Student: How does a binder grip a site where exposed leucines lie among charged side chains? The target is a MerR family transcriptional regulator from the Bacteroidota/Chlorobiota group, and the binder is a 78-residue minibinder.

Target: MKKLYYSIGEICKMTGIEAHVLRYWETVFPQLSPMKGKSGARRYKEADIALILELQDLIHHKGYSTQGALKVLEKKASTPGEHQPDAKETLSGDLKRELLEIRETLSVIYQKL

Starting binder: SAEPRPGDSPRIRFYRRILRRHRRRAERILRELAEIIREFARNPDPDEEARARRALKEKVRAEIESIDPAVALMEALQ

Predicted complex (target, then binder):
Amino acid sequence: MKKLYYSIGEICKMTGIEAHVLRYWETVFPQLSPMKGKSGARRYKEADIALILELQDLIHHKGYSTQGALKVLEKKASTPGEHQPDAKETLSGDLKRELLEIRETLSVIYQKL
Amino acid sequence: SAEPRPGDSPRIRFYRRILRRHRRRAERILRELAEIIREFARNPDPDEEARARRALKEKVRAEIESIDPAVALMEALQ
Repeated sequence: MKKLYYSIGEICKMTGIEAHVLRYWETVFPQLSPMKGKSGARRYKEADIALILELQDLIHHKGYSTQGALKVLEKKASTPGEHQPDAKETLSGDLKRELLEIRETLSVIYQKL
Repeated sequence: SAEPRPGDSPRIRFYRRILRRHRRRAERILRELAEIIREFARNPDPDEEARARRALKEKVRAEIESIDPAVALMEALQ
């Protein structure tokens, strides 16, 4: 089965977003509310990660202010589109397979170095 | 297949972004390897070549280690 939760460190490593930025976004965007474990450590799940990536896109790539990004998120909430289930698990499987092919190529290079 | 497409769900856009990032890193590693080979074929220097190969080997290991969590995340987000 898939990993259910990710730590803030794992998210930072995957996205390039600094932990203090993620913590700040939690205070600004009520939609971003990761659960906290027994130690108080944040536990991010799929919905949290998808939201973080959308915020990264809006703020870091498209140049929205945090207030502008909040308005975009609020508009989506007021018109909750059904999330079309991914029509094809095969598409996400294809992208995962490509990533694993990269890993295999790197493993070969690693051994020859 | 890593290129963004209109109509992609946020999850698919995320998978494509992850794939693009790792593909770019792998391509950079391949270019660095080619540069090492070309440089030291032209100007042999075994000690410098060994140092360059060790440095690149560490980059390759770090990149391999970063891919496994990304795969797990893709599986969690499907």

Tutor: It has to cover greasy surface while leaving nearby charges access to water or a partner. All structures and binding effects here are computed estimates, untested by experiment.

Student: Binder I12, in the first helix, rests against target L91 and S92. What does I12M do?

Tutor: It is predicted to be neutral, so the starting design remains the parent. Methionine contacts target L91 and L95, apparently trading one hydrophobic fit for another.

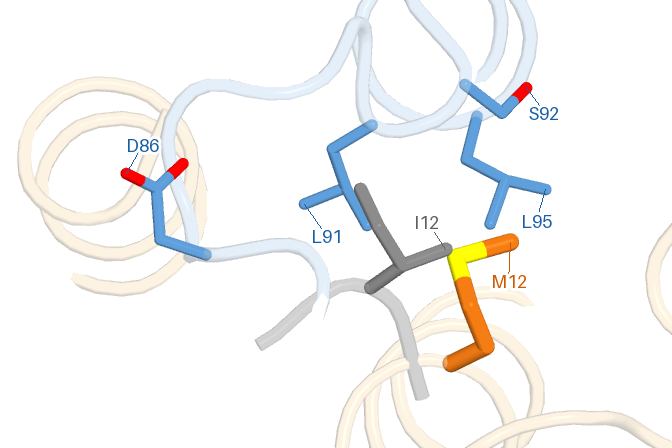
I12M near target L91, S92 and L95, with the old side chain gray, the new one orange and target residues blue. These views use one predicted model apiece and draw its polar contacts as dashes; some don't hold up in repeat predictions, and the text doesn't count them.

Student: Binder R21 hydrogen-bonds to the backbone of target M14, and E75 forms a salt bridge with target K96. What about R21L with E75Y?

Tutor: Predicted binding holds steady. Both polar links disappear, while leucine grazes target M14, T15 and G16 and tyrosine brushes L100. Neither link seems essential, though the effects could offset each other.

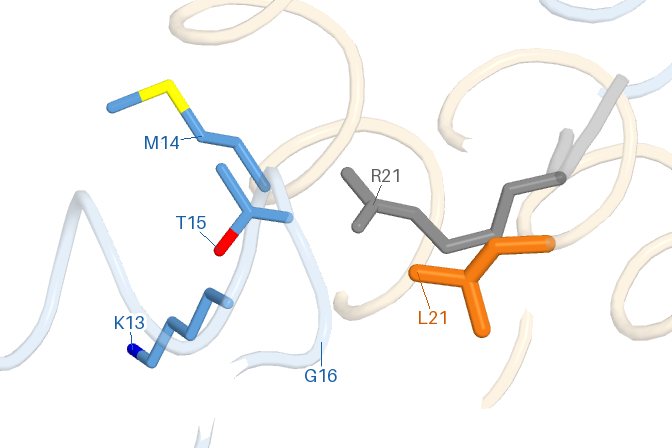
R21L beside target M14, T15 and G16.

Student: And R21T alone, at that same backbone contact?

Tutor: The calculation is indifferent. Threonine has no lasting target contact, suggesting that the arginine's hydrogen bond contributes little.

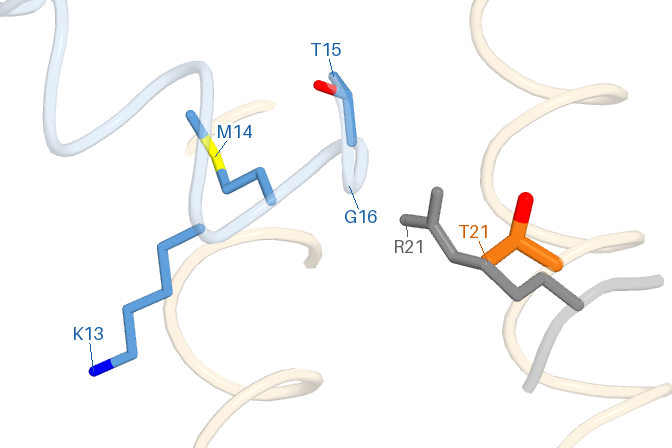
R21T beside target M14 and T15.

Student: In the second helix, binder R61 lies against target Y110, and L77 grazes target E46 and I49. How do R61K and L77E fare?

Tutor: Together they are predicted to be neutral. Lysine keeps the Y110 contact, while glutamate sits near the like charge of target E46 without an evident net penalty.

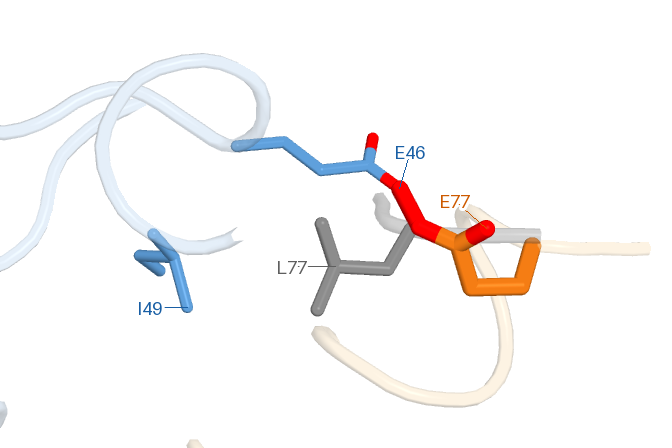
L77E near target E46 and I49.

Student: Binder R17 only brushes target L53 and Q56. What happens with R17N?

Tutor: The modelled interaction stays about the same. Asparagine makes no persistent contact, but there was probably little to lose.

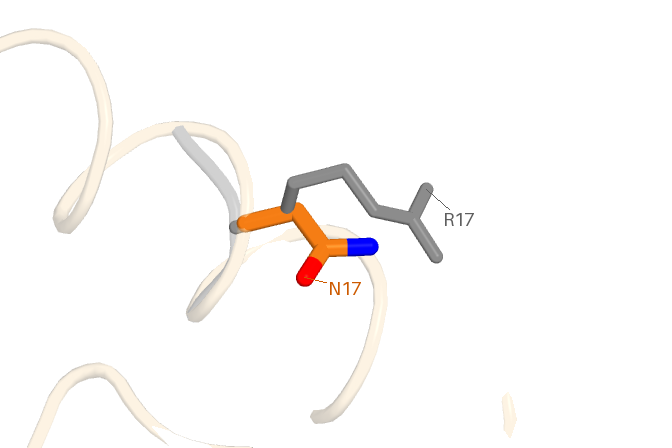
R17N, with the old binder overlaid on the new pose and no target residue close enough to draw.

Student: Binder A26 sits just within reach of target I102 and L106. What about A26N?

Tutor: It is neutral in the calculation. Asparagine packs against both, though placing a polar amide on hydrophobic surface may cancel the gain.

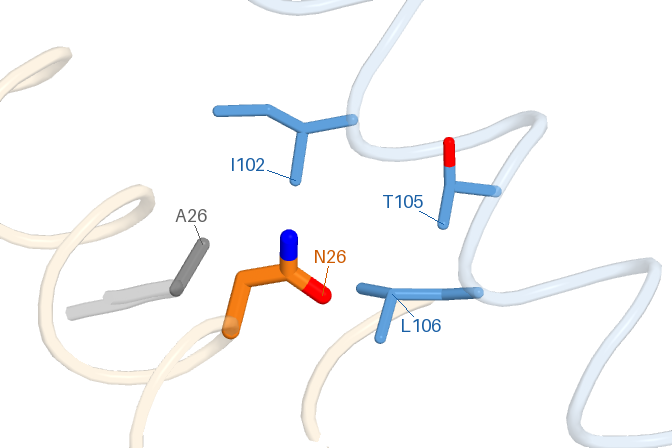
A26N beside target I102 and L106.

Student: Binder I64 packs against target R103 and L106. How does I64T compare?

Tutor: It is predicted to bind worse, and the parent stands. Threonine retains R103 but loses L106, probably being too small and polar to cover that leucine.

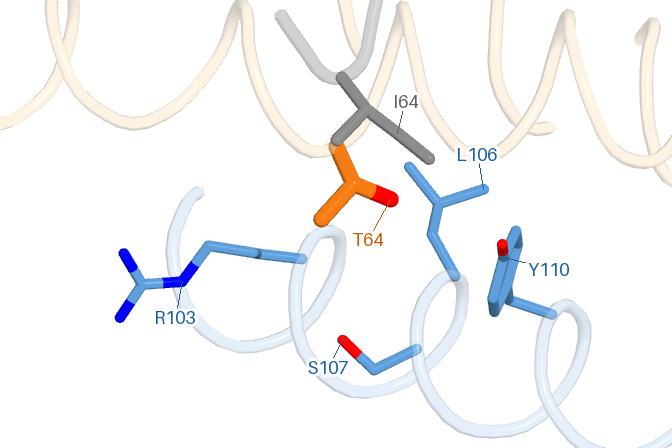
I64T among target R103, L106, S107 and Y110.

Student: Near the binder's C-terminus, A76 makes glancing contact with target K2, Y6 and E46. What does A76L do?

Tutor: The modelled interaction gets much stronger, and this variant becomes the parent. Leucine packs against target Y6 and E46, plausibly filling space that alanine leaves open. Elsewhere, binder P10 gains contact with target E54, and binder P69 with target K13.

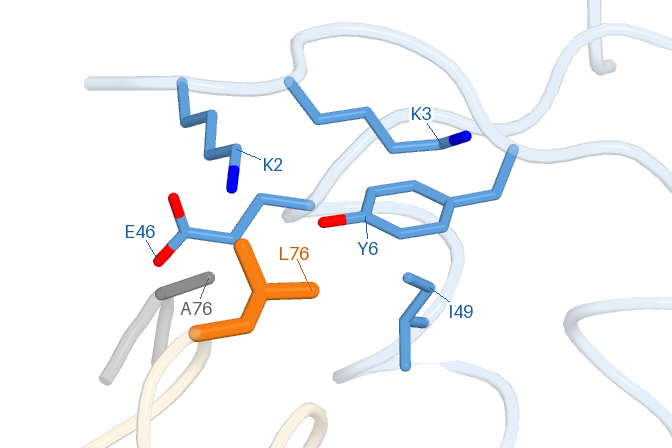
A76L near target K2, Y6 and E46.

Student: Binder I12 now contacts target L91, S92 and L95. What about I12E?

Tutor: That replacement is predicted to be deleterious. Glutamate lies against target K88 and L91, losing S92 and L95. A carboxylate likely suits this leucine patch poorly, even with a lysine nearby.

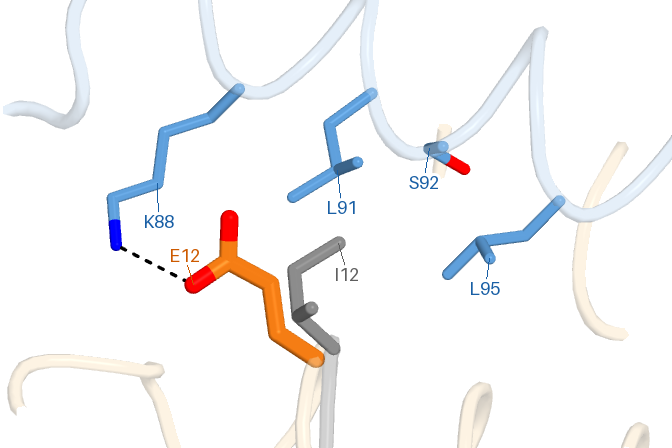
I12E among target K88, L91, S92 and L95.

Student: In this parent, binder E75 rests against target K96. And E75D?

Tutor: Predicted binding is essentially unchanged, so it is not kept. Aspartate forms a salt bridge with K96, perhaps too exposed to water to add much.

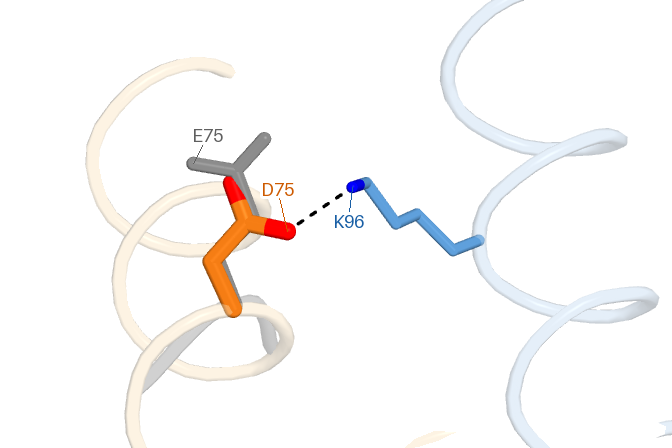
E75D beside target K96.

Student: Binder I18 skims target L99. Does I18L matter?

Tutor: It is predicted to be neutral. Leucine has no consistent target contact, as might be expected at the interface's edge.

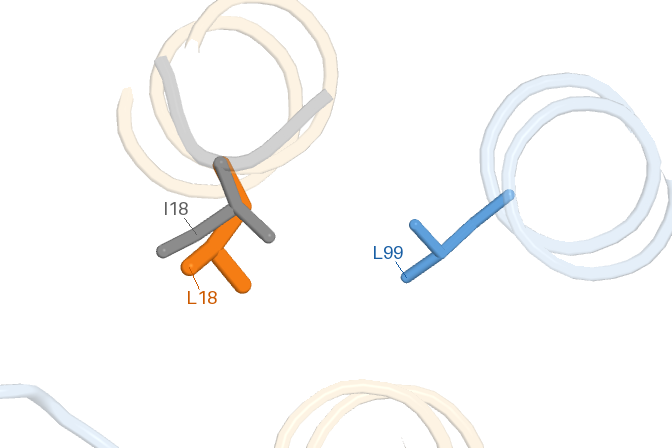
I18L near target L99.

Student: Binder P69 packs against target K13 and M14. What if P69E accompanies E75D, beside target K96?

Tutor: The pair is favored by the calculation and carried into the parent. E69 forms a salt bridge with target K13, while D75 pairs with K96 and makes a backbone hydrogen bond to target K2. Binder R13 also gains a hydrogen bond to target H61. Since E75D alone is neutral, P69E probably drives the gain, though the two may cooperate.

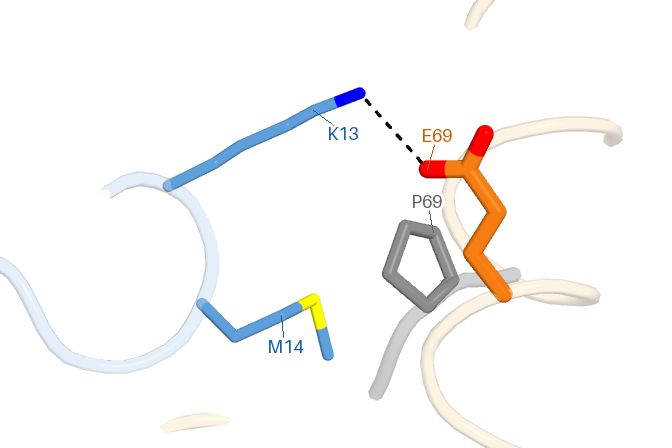
P69E beside target K13 and M14.

Student: Binder R53 hydrogen-bonds to the backbone of target K112 and packs against L113, while binder A72 grazes target Y6. What about R53K with A72E?

Tutor: This variant is predicted to bind far worse. Lysine keeps L113 but loses the hydrogen bond. Glutamate bonds to the backbone of target K3, while binder L73 loses its backbone bond to Y6. Either replacement could be responsible.

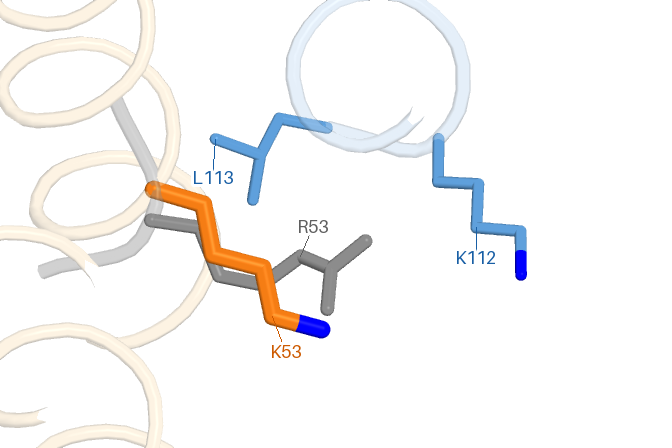
R53K near target K112 and L113.

Student: Binder I18 lightly touches target M14 and L99, and the terminal Q78 brushes target S92. How do I18Q and Q78N fare?

Tutor: The calculation strongly disfavors them. N78 hydrogen-bonds to S92, and Q18 still grazes M14. Binder R17 replaces R13 at target H61, and binder F14 loses target M14. The first helix may be shifting, but the blame cannot be divided.

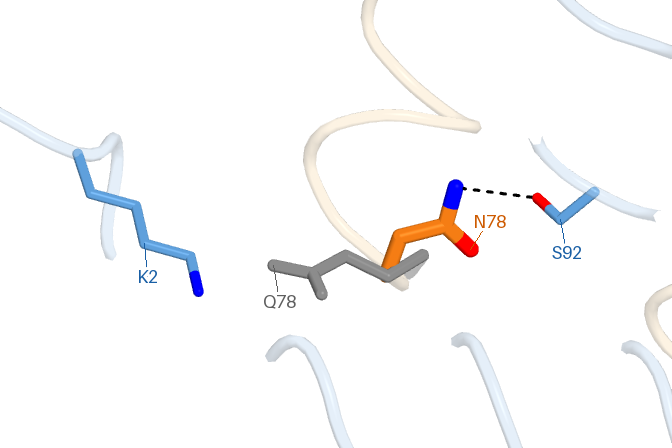
Q78N near target K2 and S92.

Student: Binder K57 packs against target Y110 and L113 and hydrogen-bonds to the Y110 backbone. Binder E69 pairs with target K13. What about K57E with E69D?

Tutor: The modelled interaction gets much weaker. The packing and salt bridge survive, but the bond to Y110 goes, as does binder L73's bond to target Y6. Glutamate cannot donate that hydrogen bond and may be repelled near the target's C-terminus, although the shorter aspartate could also contribute.

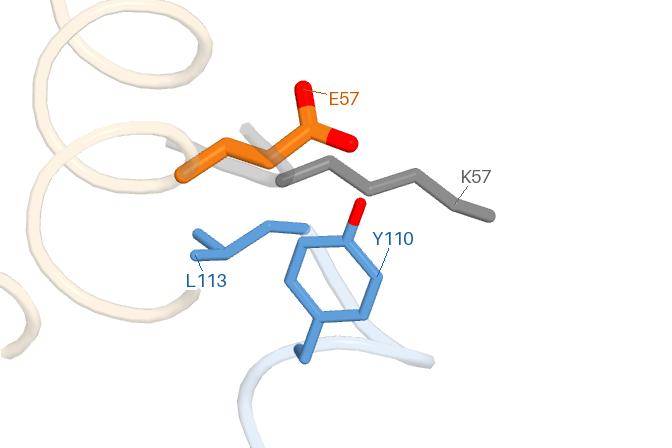
K57E beside target Y110 and L113.

Student: Binder L33 grazes target I109 and L113. What does L33A do?

Tutor: It is predicted to be neutral. Alanine loses those light contacts, and binder K57 loses its bond to target Y110. That lost bond alone therefore seems insufficient to explain the previous variant.

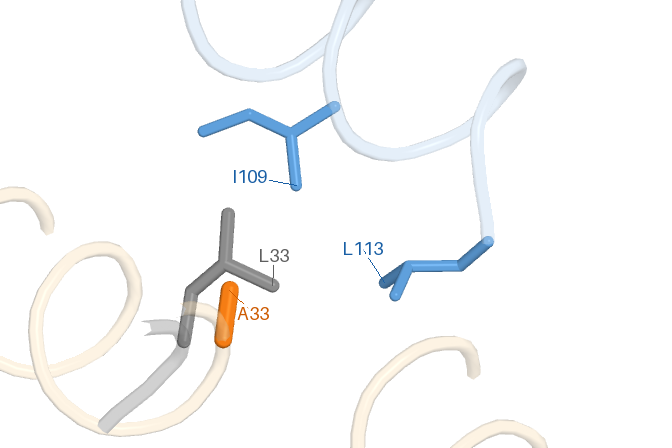
L33A near target I109 and L113.

Student: Binder I12 currently touches target K88, L91, S92 and L95. What about I12Q?

Tutor: Predicted binding gets weaker. Glutamine keeps only L91. With methionine tolerated and glutamate disfavored, the position seems to need hydrophobicity, and merely avoiding charge is not enough.

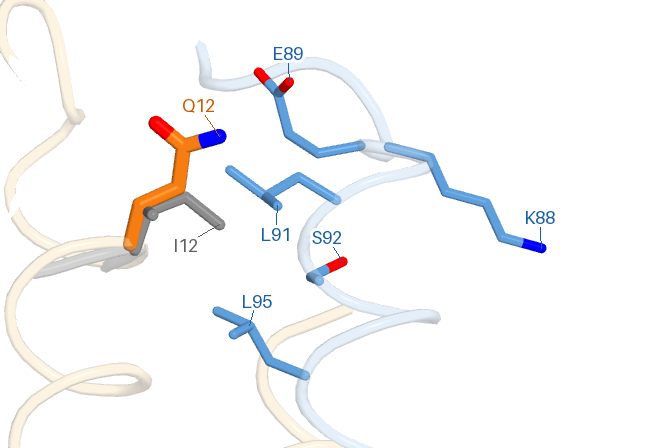
I12Q among target K88, L91, S92 and L95.

Student: Binder A26 still lies loosely against target I102 and L106. And A26E?

Tutor: It is predicted to be beneficial and joins the parent. Glutamate packs against I102, and binder R53 gains a hydrogen bond to the backbone of target L113. Asparagine also packs here without benefit, in an earlier parent, so the contacts do not fully explain this gain.

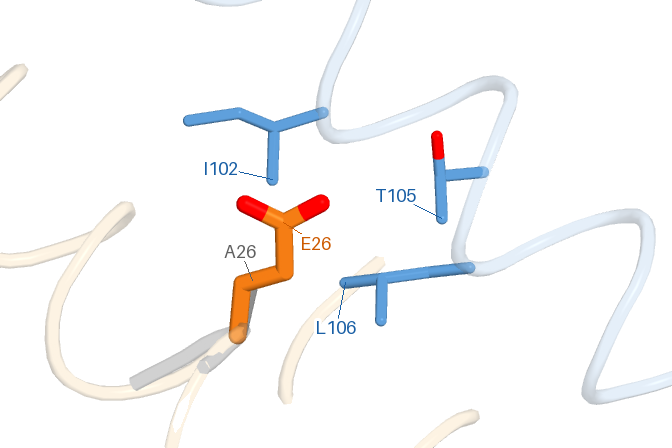
A26E beside target I102, T105 and L106.

Student: Which design comes out best overall?

Tutor: The one carrying A26E, P69E, E75D and A76L, which is predicted to bind far better than the start, with a confidently modelled interface.

Its sequence: SAEPRPGDSPRIRFYRRILRRHRRREERILRELAEIIREFARNPDPDEEARARRALKEKVRAEIESIDEAVALMDLLQ

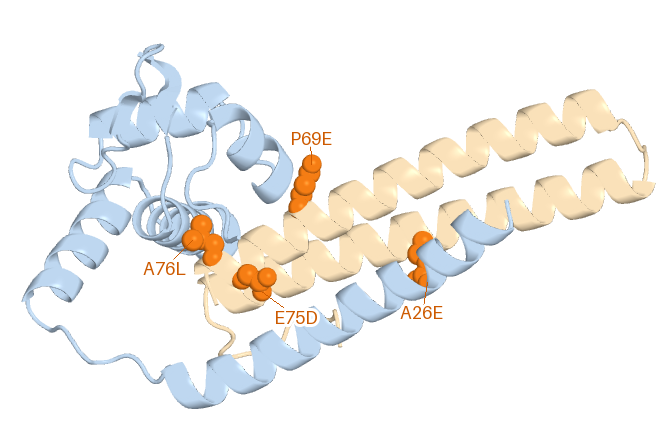
The final complex, with the target pale blue, the binder pale orange and side chains that differ from the start as orange spheres.

Student: So what does this target want from a binder?

Tutor: The predictions favor hydrophobic cover along its C-terminal helix: isoleucine or methionine at binder position 12, against target L91 and L95, and isoleucine at 64, against target L106. Binder L19, V60, I67 and V71 extend that cover, though none is varied here. The largest predicted gain comes from leucine at binder 76, against target Y6 and E46.

Around this core, they favor glutamate at binder 26 and the acidic pair E69 and D75, facing target K13 and K96. Binder positions 17, 21 and 33 appear tolerant.

They disfavor polar replacements at binder 12 and 64. The pairs R53K with A72E, I18Q with Q78N, and K57E with E69D are also best avoided, although the calculations do not say which member of each does the harm.